Designing an antibody Fv against a Sel1 repeat protein

The target is a Sel1 repeat family protein from Pseudomonadota: MRYIFAVTIISLLCFSGHARAADMMEQSSIYQANEHYNMGLQYYLGQGVERNYNEAVRHWHISAEEGHMDSQFMLGDMYYHGRGVEKDRRKSYAWFDTAAKQGFAQAGPARDKVVGQMDSLSLGQARLLAKEYFQKYAKP

The starting Fv, numbered sequentially along each chain: VH: QVKLVQSGAEVKKPGASVKVSCKASGYTFTDYDMAWVRQAPGQGLEWIGEIDPEDGETNYAQKFQGRATMTADTSTSTVYMELSSLRSEDTAVYYCARGVFHGILFDVWGQGTTVTVSS VL: DIQMTQSPSSLSASVGDRVTITCQASQDLSKRLNWYQQKPGKAPKLLIYYSSLLYSGVPSRFSGSGSGTDYTFTISSLQPEDIATYYCQQAASYTRTFGGGTKVEIK

Structure prediction before any mutation:
Amino acid sequence: MRYIFAVTIISLLCFSGHARAADMMEQSSIYQANEHYNMGLQYYLGQGVERNYNEAVRHWHISAEEGHMDSQFMLGDMYYHGRGVEKDRRKSYAWFDTAAKQGFAQAGPARDKVVGQMDSLSLGQARLLAKEYFQKYAKP
Amino acid sequence: QVKLVQSGAEVKKPGASVKVSCKASGYTFTDYDMAWVRQAPGQGLEWIGEIDPEDGETNYAQKFQGRATMTADTSTSTVYMELSSLRSEDTAVYYCARGVFHGILFDVWGQGTTVTVSS
Amino acid sequence: DIQMTQSPSSLSASVGDRVTITCQASQDLSKRLNWYQQKPGKAPKLLIYYSSLLYSGVPSRFSGSGSGTDYTFTISSLQPEDIATYYCQQAASYTRTFGGGTKVEIK
């Protein structure tokens, strides 16, 4: 009974260890995405570093591609204005749409503003790109 | 040096309008939203709305829809907020504040403009 | 509009005390919550943004935490110059709203 009990405990601990490791890996990924979001804000505002929009975009791409909706919104804004990247209405739309579908309240109106600045062909391309971005980068 | 400088104090009668200005310097004016926040005597902060100086698009709190009008003059880097049909309850200090990321945070504030509405 | 319930409305503490202020939102903010300090007769100053990020030049005794609907602002060791009213502000919706404020005084 002690030997069987010890084997059972070890099996439960191994299973629990795999579940805890998976949870810890997910928490680490969320932490890394949040850290890149924060670094993007710091470069955008010049907080403790010299202001640099290219560095802000670089960090926000890392976090946005991990599903971070606030970073997706920031990229939408950066592509809209051409800050740290070349202006691109289609990418702006796609990032705003992805953030909006994940529940970022300001992203819907921002996306709709971009719509008003595209012809029907560009909007069609933007909508296809937005479907691709949502499939790749949204984390429900 | 990022700076927001507001117009001077105003005294108005009920039913009048007031127009407060906020001149920005030390940054690219069209890169940031400008918000207006007021504070009645002894009271907390109340968001009125915001303007995007790049295209003039505005967003107002429901309470101020139809009474508040915000405009931006990019040639002078100045935002204006006009509040119409003034009542005694509109007596407050009115602040402009620079909004980052469509007004998610307000990192620089003007000195405030006291508006007094009295008979 | 998102309702922000800030507690307490006022407090008194001694120099060196740990001070804690809370904000509760009527819905999930997903960390889109900022903290401002306002000294008498002055404009508000941003202290903390995105729940926990310290604005440049803000002393490290100020901190923020929280997620979802519940957020906390802490002064780890109260100083005389910290006498002010503190406000939380949500940025999760179009209409931004502030908490009612917490007036902090020295005993």

All structures and binding effects described here are computed predictions, not measurements.

Trial 1. Three replacements come together: VH Tyr32 to Leu, VH Val100 to Asp and VL Tyr49 to Glu. The original residues pack against target Tyr44, Leu45 and Leu41. Predicted affinity falls sharply, and no reliable complex emerges. Two new negative charges facing a hydrophobic patch are a plausible cause, though the three effects cannot be separated.

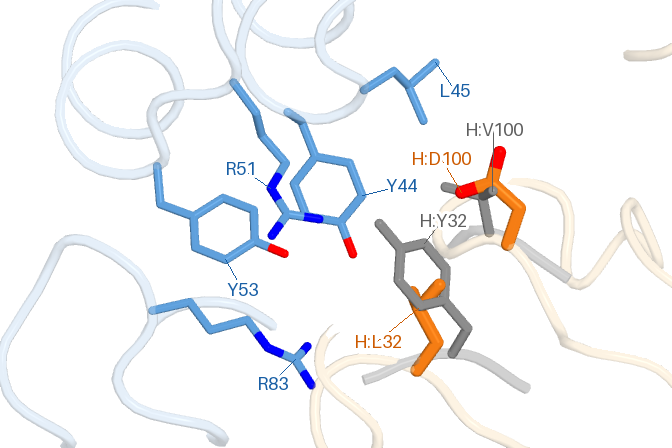
VH Tyr32 to Leu and Val100 to Asp near target Tyr44 and Leu45, with old side chains gray, new ones orange and target residues blue. Only one of the repeated predictions is pictured each time, with dashes for its possible hydrogen bonds; a bond that most other predictions lack is treated as absent in the text.

Trial 2. VH Glu54 to Tyr replaces a residue that hydrogen-bonds to target His81. Predicted affinity is essentially unchanged, so the parent sequence stays. The new ring lies against target Tyr80 and His81 and forms a hydrogen bond with Lys87. Packing is lost elsewhere, at target Phe104 and Asp70, which may cancel the gain.

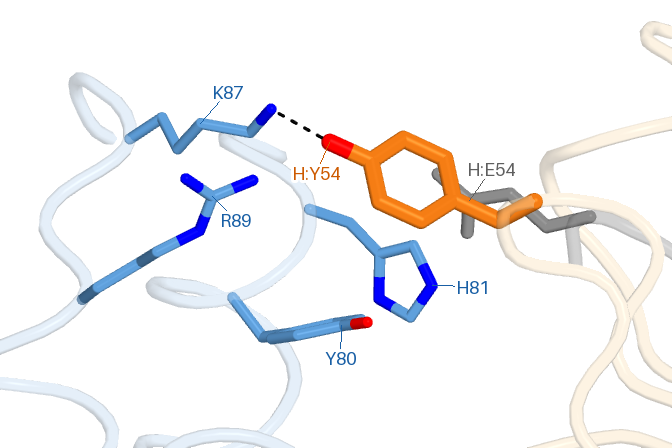
VH Glu54 to Tyr, with target Tyr80, His81 and Lys87.

Trial 3. The replacements are VH Asp107 to Val, VL Arg32 to Val and VL Ala92 to Lys. Arg32 forms a salt bridge with target Asp70 and rests on Phe104, while the other two only graze the target. The calculation disfavors the combination and cannot place the Fv with confidence. Losing the arginine is the obvious suspect, but this trial does not isolate it.

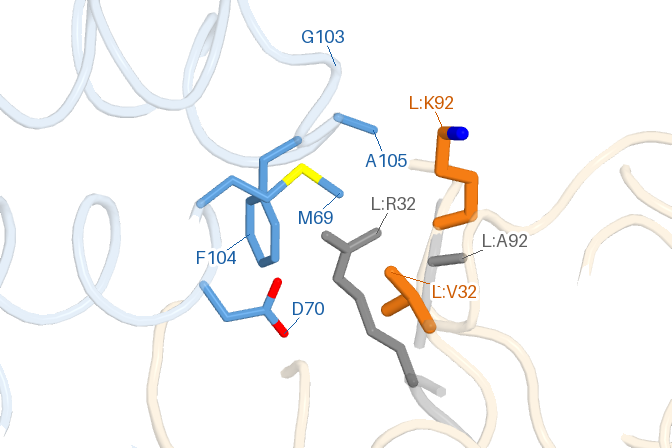
VL Arg32 to Val and Ala92 to Lys, with target Asp70, Phe104 and Ala105.

Trial 4. VH receives Asp33 to Thr, His102 to Tyr and Ile104 to Leu. Asp33 has no consistent target contact, His102 touches target Phe73 and hydrogen-bonds to Asp77, and Ile104 sits against target Phe73 and Phe104. Predicted affinity rises, and all three enter the parent sequence. Tyr102 keeps the histidine's contacts and also packs against Asp77, Leu104 retains only Phe104, and Thr33 still makes no lasting contact. The larger ring may fill its site better, although the credit belongs to the set.

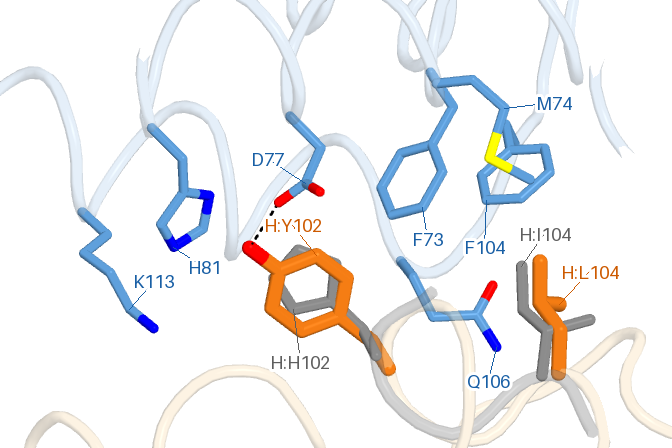
VH His102 to Tyr and Ile104 to Leu, with target Phe73, Asp77 and Phe104.

Trial 5. Next come VH Asp55 to Gly, VH Phe101 to Glu and VL Tyr55 to Gly. Asp55 pairs with target Lys113, Phe101 nestles among target Tyr44, Trp60 and Met74, and Tyr55 leans on target Gln47. This set is expected to reduce affinity greatly, and it yields no dependable binding geometry. A carboxylate in a nonpolar pocket is probably costly, and the glycines remove two more contacting side chains.

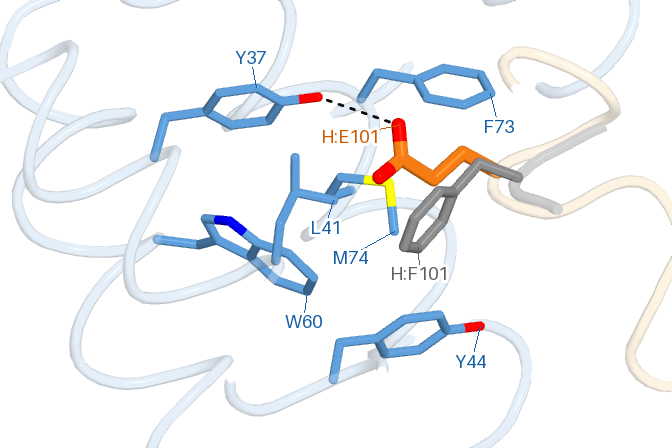
VH Phe101 to Glu, with target Tyr44, Trp60 and Met74.

Trial 6. VL Tyr94 to Ala removes a ring that rests on target Pro109. The calculation favors the replacement, and it is carried forward. Ala94 makes no persistent contact, but VH Asp31 regains a hydrogen bond to target Tyr53 and VH Tyr32 packs against target Tyr44 and Leu45, while a few VL contacts disappear. The tyrosine may have fitted awkwardly, though the local contacts do not explain the gain.

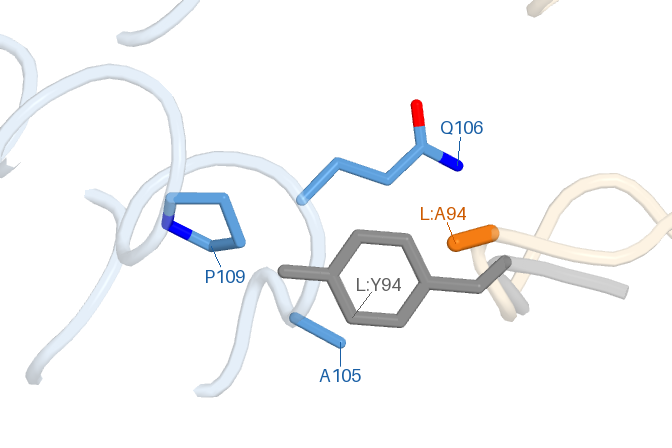
VL Tyr94 to Ala, with target Ala105, Gln106 and Pro109.

Trial 7. VH Tyr102 to Leu changes the residue that packs against target Phe73 and Asp77 and hydrogen-bonds to the latter. Predicted affinity falls, and the tyrosine stays. Leucine touches only Phe73, and new polar contacts from VH Asp31, Tyr32 and Glu54 do not make up the difference. The site seems to reward a ring that also carries a hydrogen-bonding group.

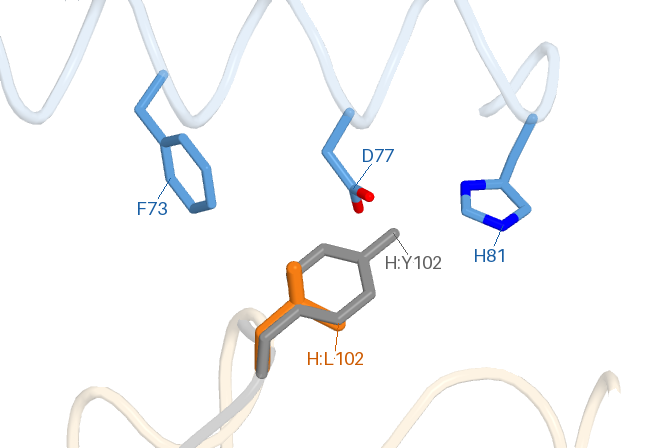
VH Tyr102 to Leu, with target Phe73, Asp77 and His81.

Trial 8. This trial combines VH Tyr32 to Ile, VH Leu104 to Ile and VL Tyr49 to Asn. Tyr32 covers target Tyr44 and Leu45, Leu104 touches target Phe104, and Tyr49 lies on target Tyr37 and Leu41 with a hydrogen bond to Asn38. The result is strongly disfavored by the calculation. Ile104 adds contact with target Phe73, but Ile32 and Asn49 hardly reach the target, and VL Tyr50 loses target Tyr37. Reduced aromatic packing is a likely cause, with each replacement's share unknown.

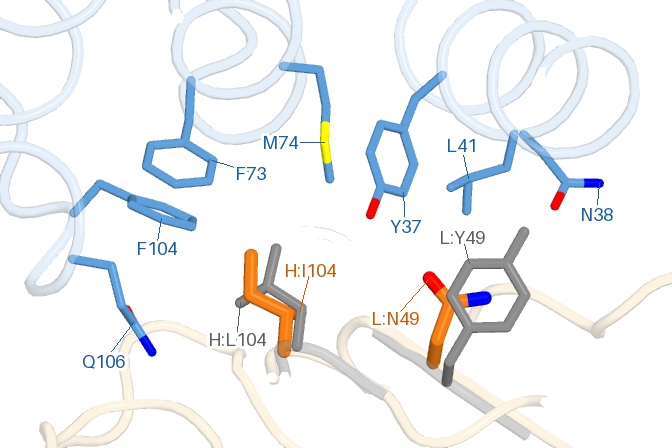
VH Leu104 to Ile and VL Tyr49 to Asn, with target Tyr37, Leu41, Phe73 and Phe104.

Trial 9. VH Glu57 to Lys reverses the charge of a residue that forms a salt bridge with target Lys113. The replacement is expected to enhance affinity and joins the parent sequence. Lys57 only brushes target Asp112, but the Fv shifts position. VH Asp31 trades its hydrogen bond with target Tyr53 for one with His81, VH Glu54 engages target Tyr80, and VH Tyr32 leaves target Tyr44. The benefit may come from this new seating, since VH Asp52, Glu54 and Asp55 already offer Lys113 ample negative charge.

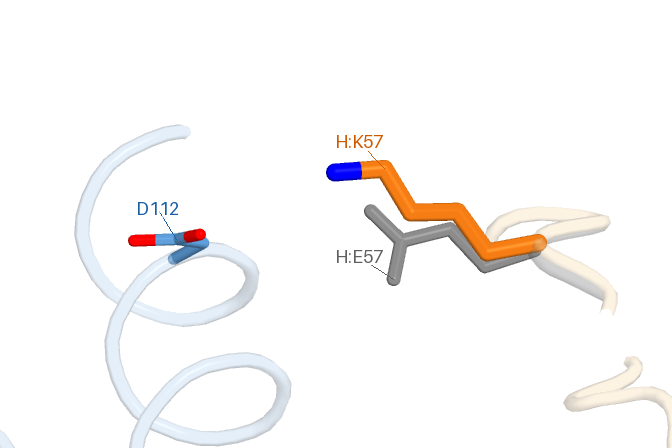
VH Glu57 to Lys near target Asp112, with the old binder overlaid on the new pose.

Trial 10. VH Leu104 to Val shortens the side chain resting on target Phe104. Predicted affinity drops steeply. Valine still touches Phe104, and VH Phe101 gains target Trp60, but VL Tyr50 and Leu53 both lose target Leu41. The shorter side chain may alter how the two chains sit on the target, though these modest changes do not fully account for so large an effect.

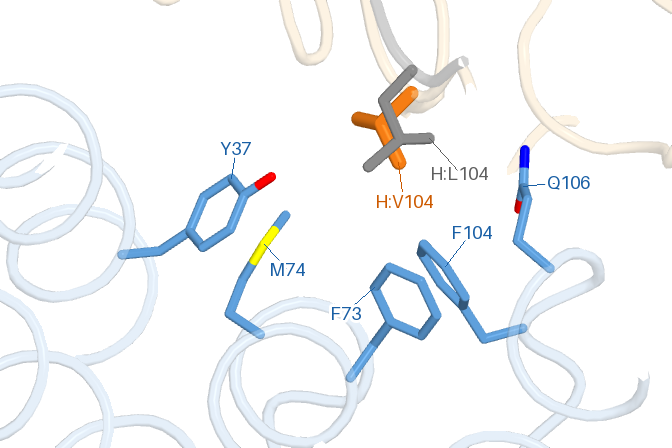
VH Leu104 to Val, with target Phe73, Phe104 and Gln106.

Trial 11. Three side chains grow: VH Phe101 to Tyr, VH Tyr102 to Trp and VL Ala91 to Val. Phe101 contacts target Leu41, Tyr44 and Met74, and Ala91 skims target Gln106. Tyr102 now lies against target Phe73, Gln106, Ala110 and Lys113, hydrogen-bonding to the lysine. The calculation disfavors the trio by a wide margin. Yet Tyr101 adds target Leu45, Trp102 reaches target Phe96 and trades the Lys113 hydrogen bond for one with Asp77, and Val91 makes a backbone hydrogen bond with Gln106. These contacts do not explain the loss, though crowding or a buried hydroxyl might.

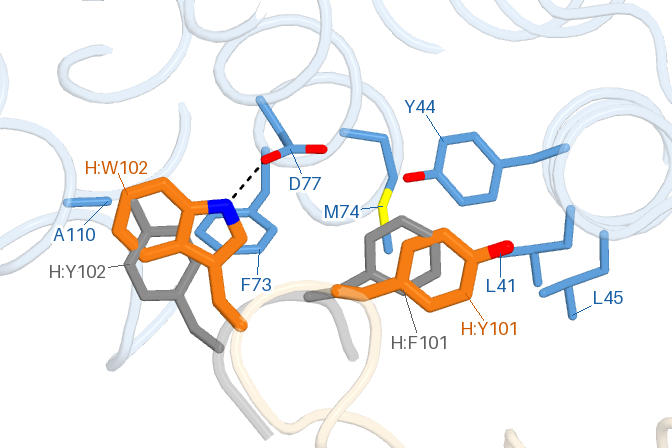
VH Phe101 to Tyr and Tyr102 to Trp, with target Leu41, Tyr44, Phe73 and Asp77.

Trial 12. VH Phe101 to Ser puts a small polar residue where the ring meets target Leu41, Tyr44 and Met74. A large fall in predicted affinity follows. Serine hydrogen-bonds to target Tyr44 and Asp77 and still touches Met74, but it no longer packs against Leu41 or Tyr44, and VH Leu104 loses target Phe104. Hydrogen bonds are apparently a poor substitute for filling this hydrophobic pocket.

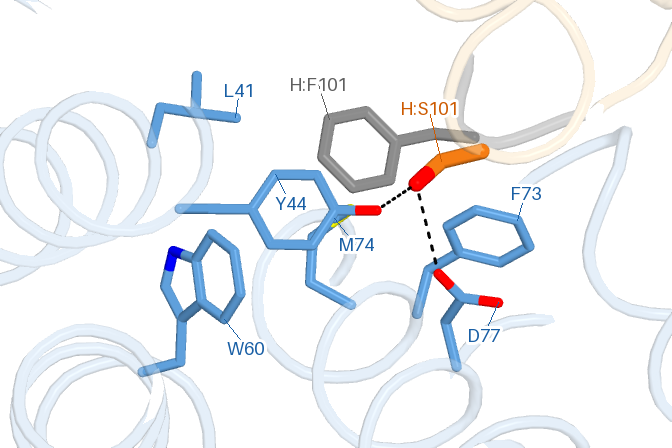
VH Phe101 to Ser, with target Leu41, Tyr44, Met74 and Asp77.

Trial 13. VL Arg32 to Ile, made alone, replaces the residue that pairs with target Asp70 and lies on Phe104. It is expected to reduce affinity severely, and the modelled complex becomes uncertain. Isoleucine has neither the charge nor the reach of arginine, which probably also explains some of the loss with valine in trial 3.

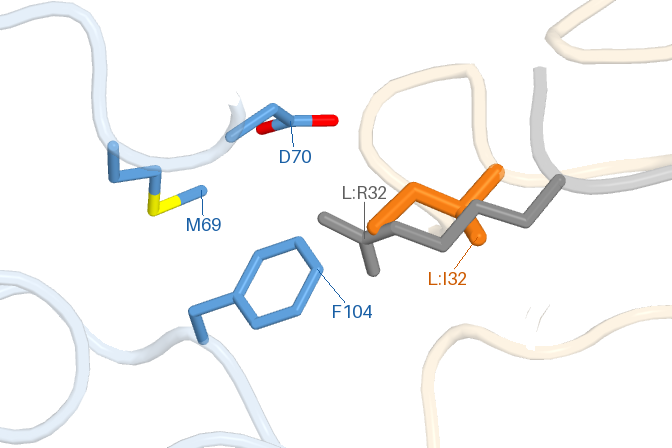
VL Arg32 to Ile, with target Met69, Asp70 and Phe104.

Trial 14. VL Ala94 to Leu enlarges a residue that makes only glancing contact with target Ala105. Predicted affinity rises, and the parent sequence takes the leucine. It packs against target Ala105, Gln106 and Pro109, and VH Leu104 also gains contact with Gln106. Together with trial 6, this suggests that a medium aliphatic side chain fits a surface that alanine underfills and tyrosine matches poorly.

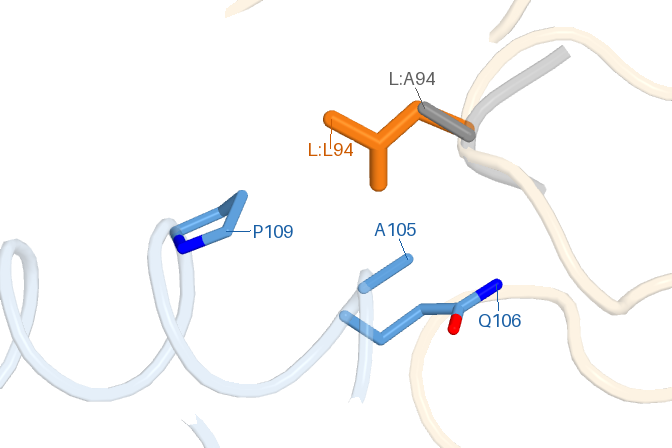
VL Ala94 to Leu, with target Ala105, Gln106 and Pro109.

Trial 15. VH Val100 to Leu lengthens a residue that by now has no regular target contact. Predicted affinity holds about level, and valine is retained. Leucine just reaches target Leu45, and a hydrogen bond to target Gln47 passes from VL Ser56 to VL Tyr49. The extra carbon probably buries too little surface to matter.

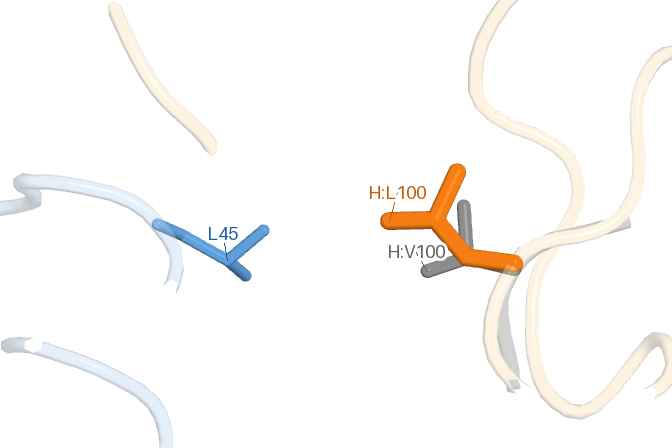
VH Val100 to Leu, with target Leu45.

The best design comes from trial 14 and carries VH Thr33, Lys57, Tyr102 and Leu104 with VL Leu94. Its interface is confidently modelled, and its predicted affinity is far above that of the starting Fv.

The final sequence: VH: QVKLVQSGAEVKKPGASVKVSCKASGYTFTDYTMAWVRQAPGQGLEWIGEIDPEDGKTNYAQKFQGRATMTADTSTSTVYMELSSLRSEDTAVYYCARGVFYGLLFDVWGQGTTVTVSS VL: DIQMTQSPSSLSASVGDRVTITCQASQDLSKRLNWYQQKPGKAPKLLIYYSSLLYSGVPSRFSGSGSGTDYTFTISSLQPEDIATYYCQQAASLTRTFGGGTKVEIK

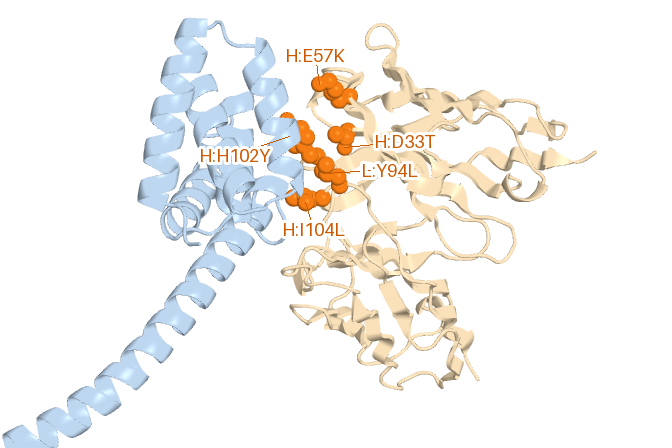
The final complex, with the target pale blue, the binder pale orange and side chains that differ from the start as orange spheres.

Against this target, the predictions favor a hydrophobic center supplied by the third VH loop. That means phenylalanine at VH 101 against target Leu41, Tyr44 and Met74, a hydrogen-bonding tyrosine at VH 102 between target Phe73 and Lys113, and leucine at VH 104 against target Phe73 and Phe104. VL extends this surface, with Tyr49, Tyr50 and Leu53 over target Tyr37, Leu41 and Leu45, and leucine at 94 on target Ala105, Gln106 and Pro109.

Around that center, the predictions favor arginine at VL 32 for target Asp70. The final model also pairs VH Asp31 with target Arg83, and VH Asp52 and Glu54 with target Lys113. Tyrosine is tolerated at VH 54, and lysine is preferred to another acid at VH 57.

The clearest choices to avoid are serine at VH 101, leucine at VH 102, valine at VH 104 and isoleucine at VL 32. Acids facing the hydrophobic patch, removal of the rings at VH 32 and VL 49, and bulkier rings at VH 101 and 102 are also disfavored, though only tested in combinations.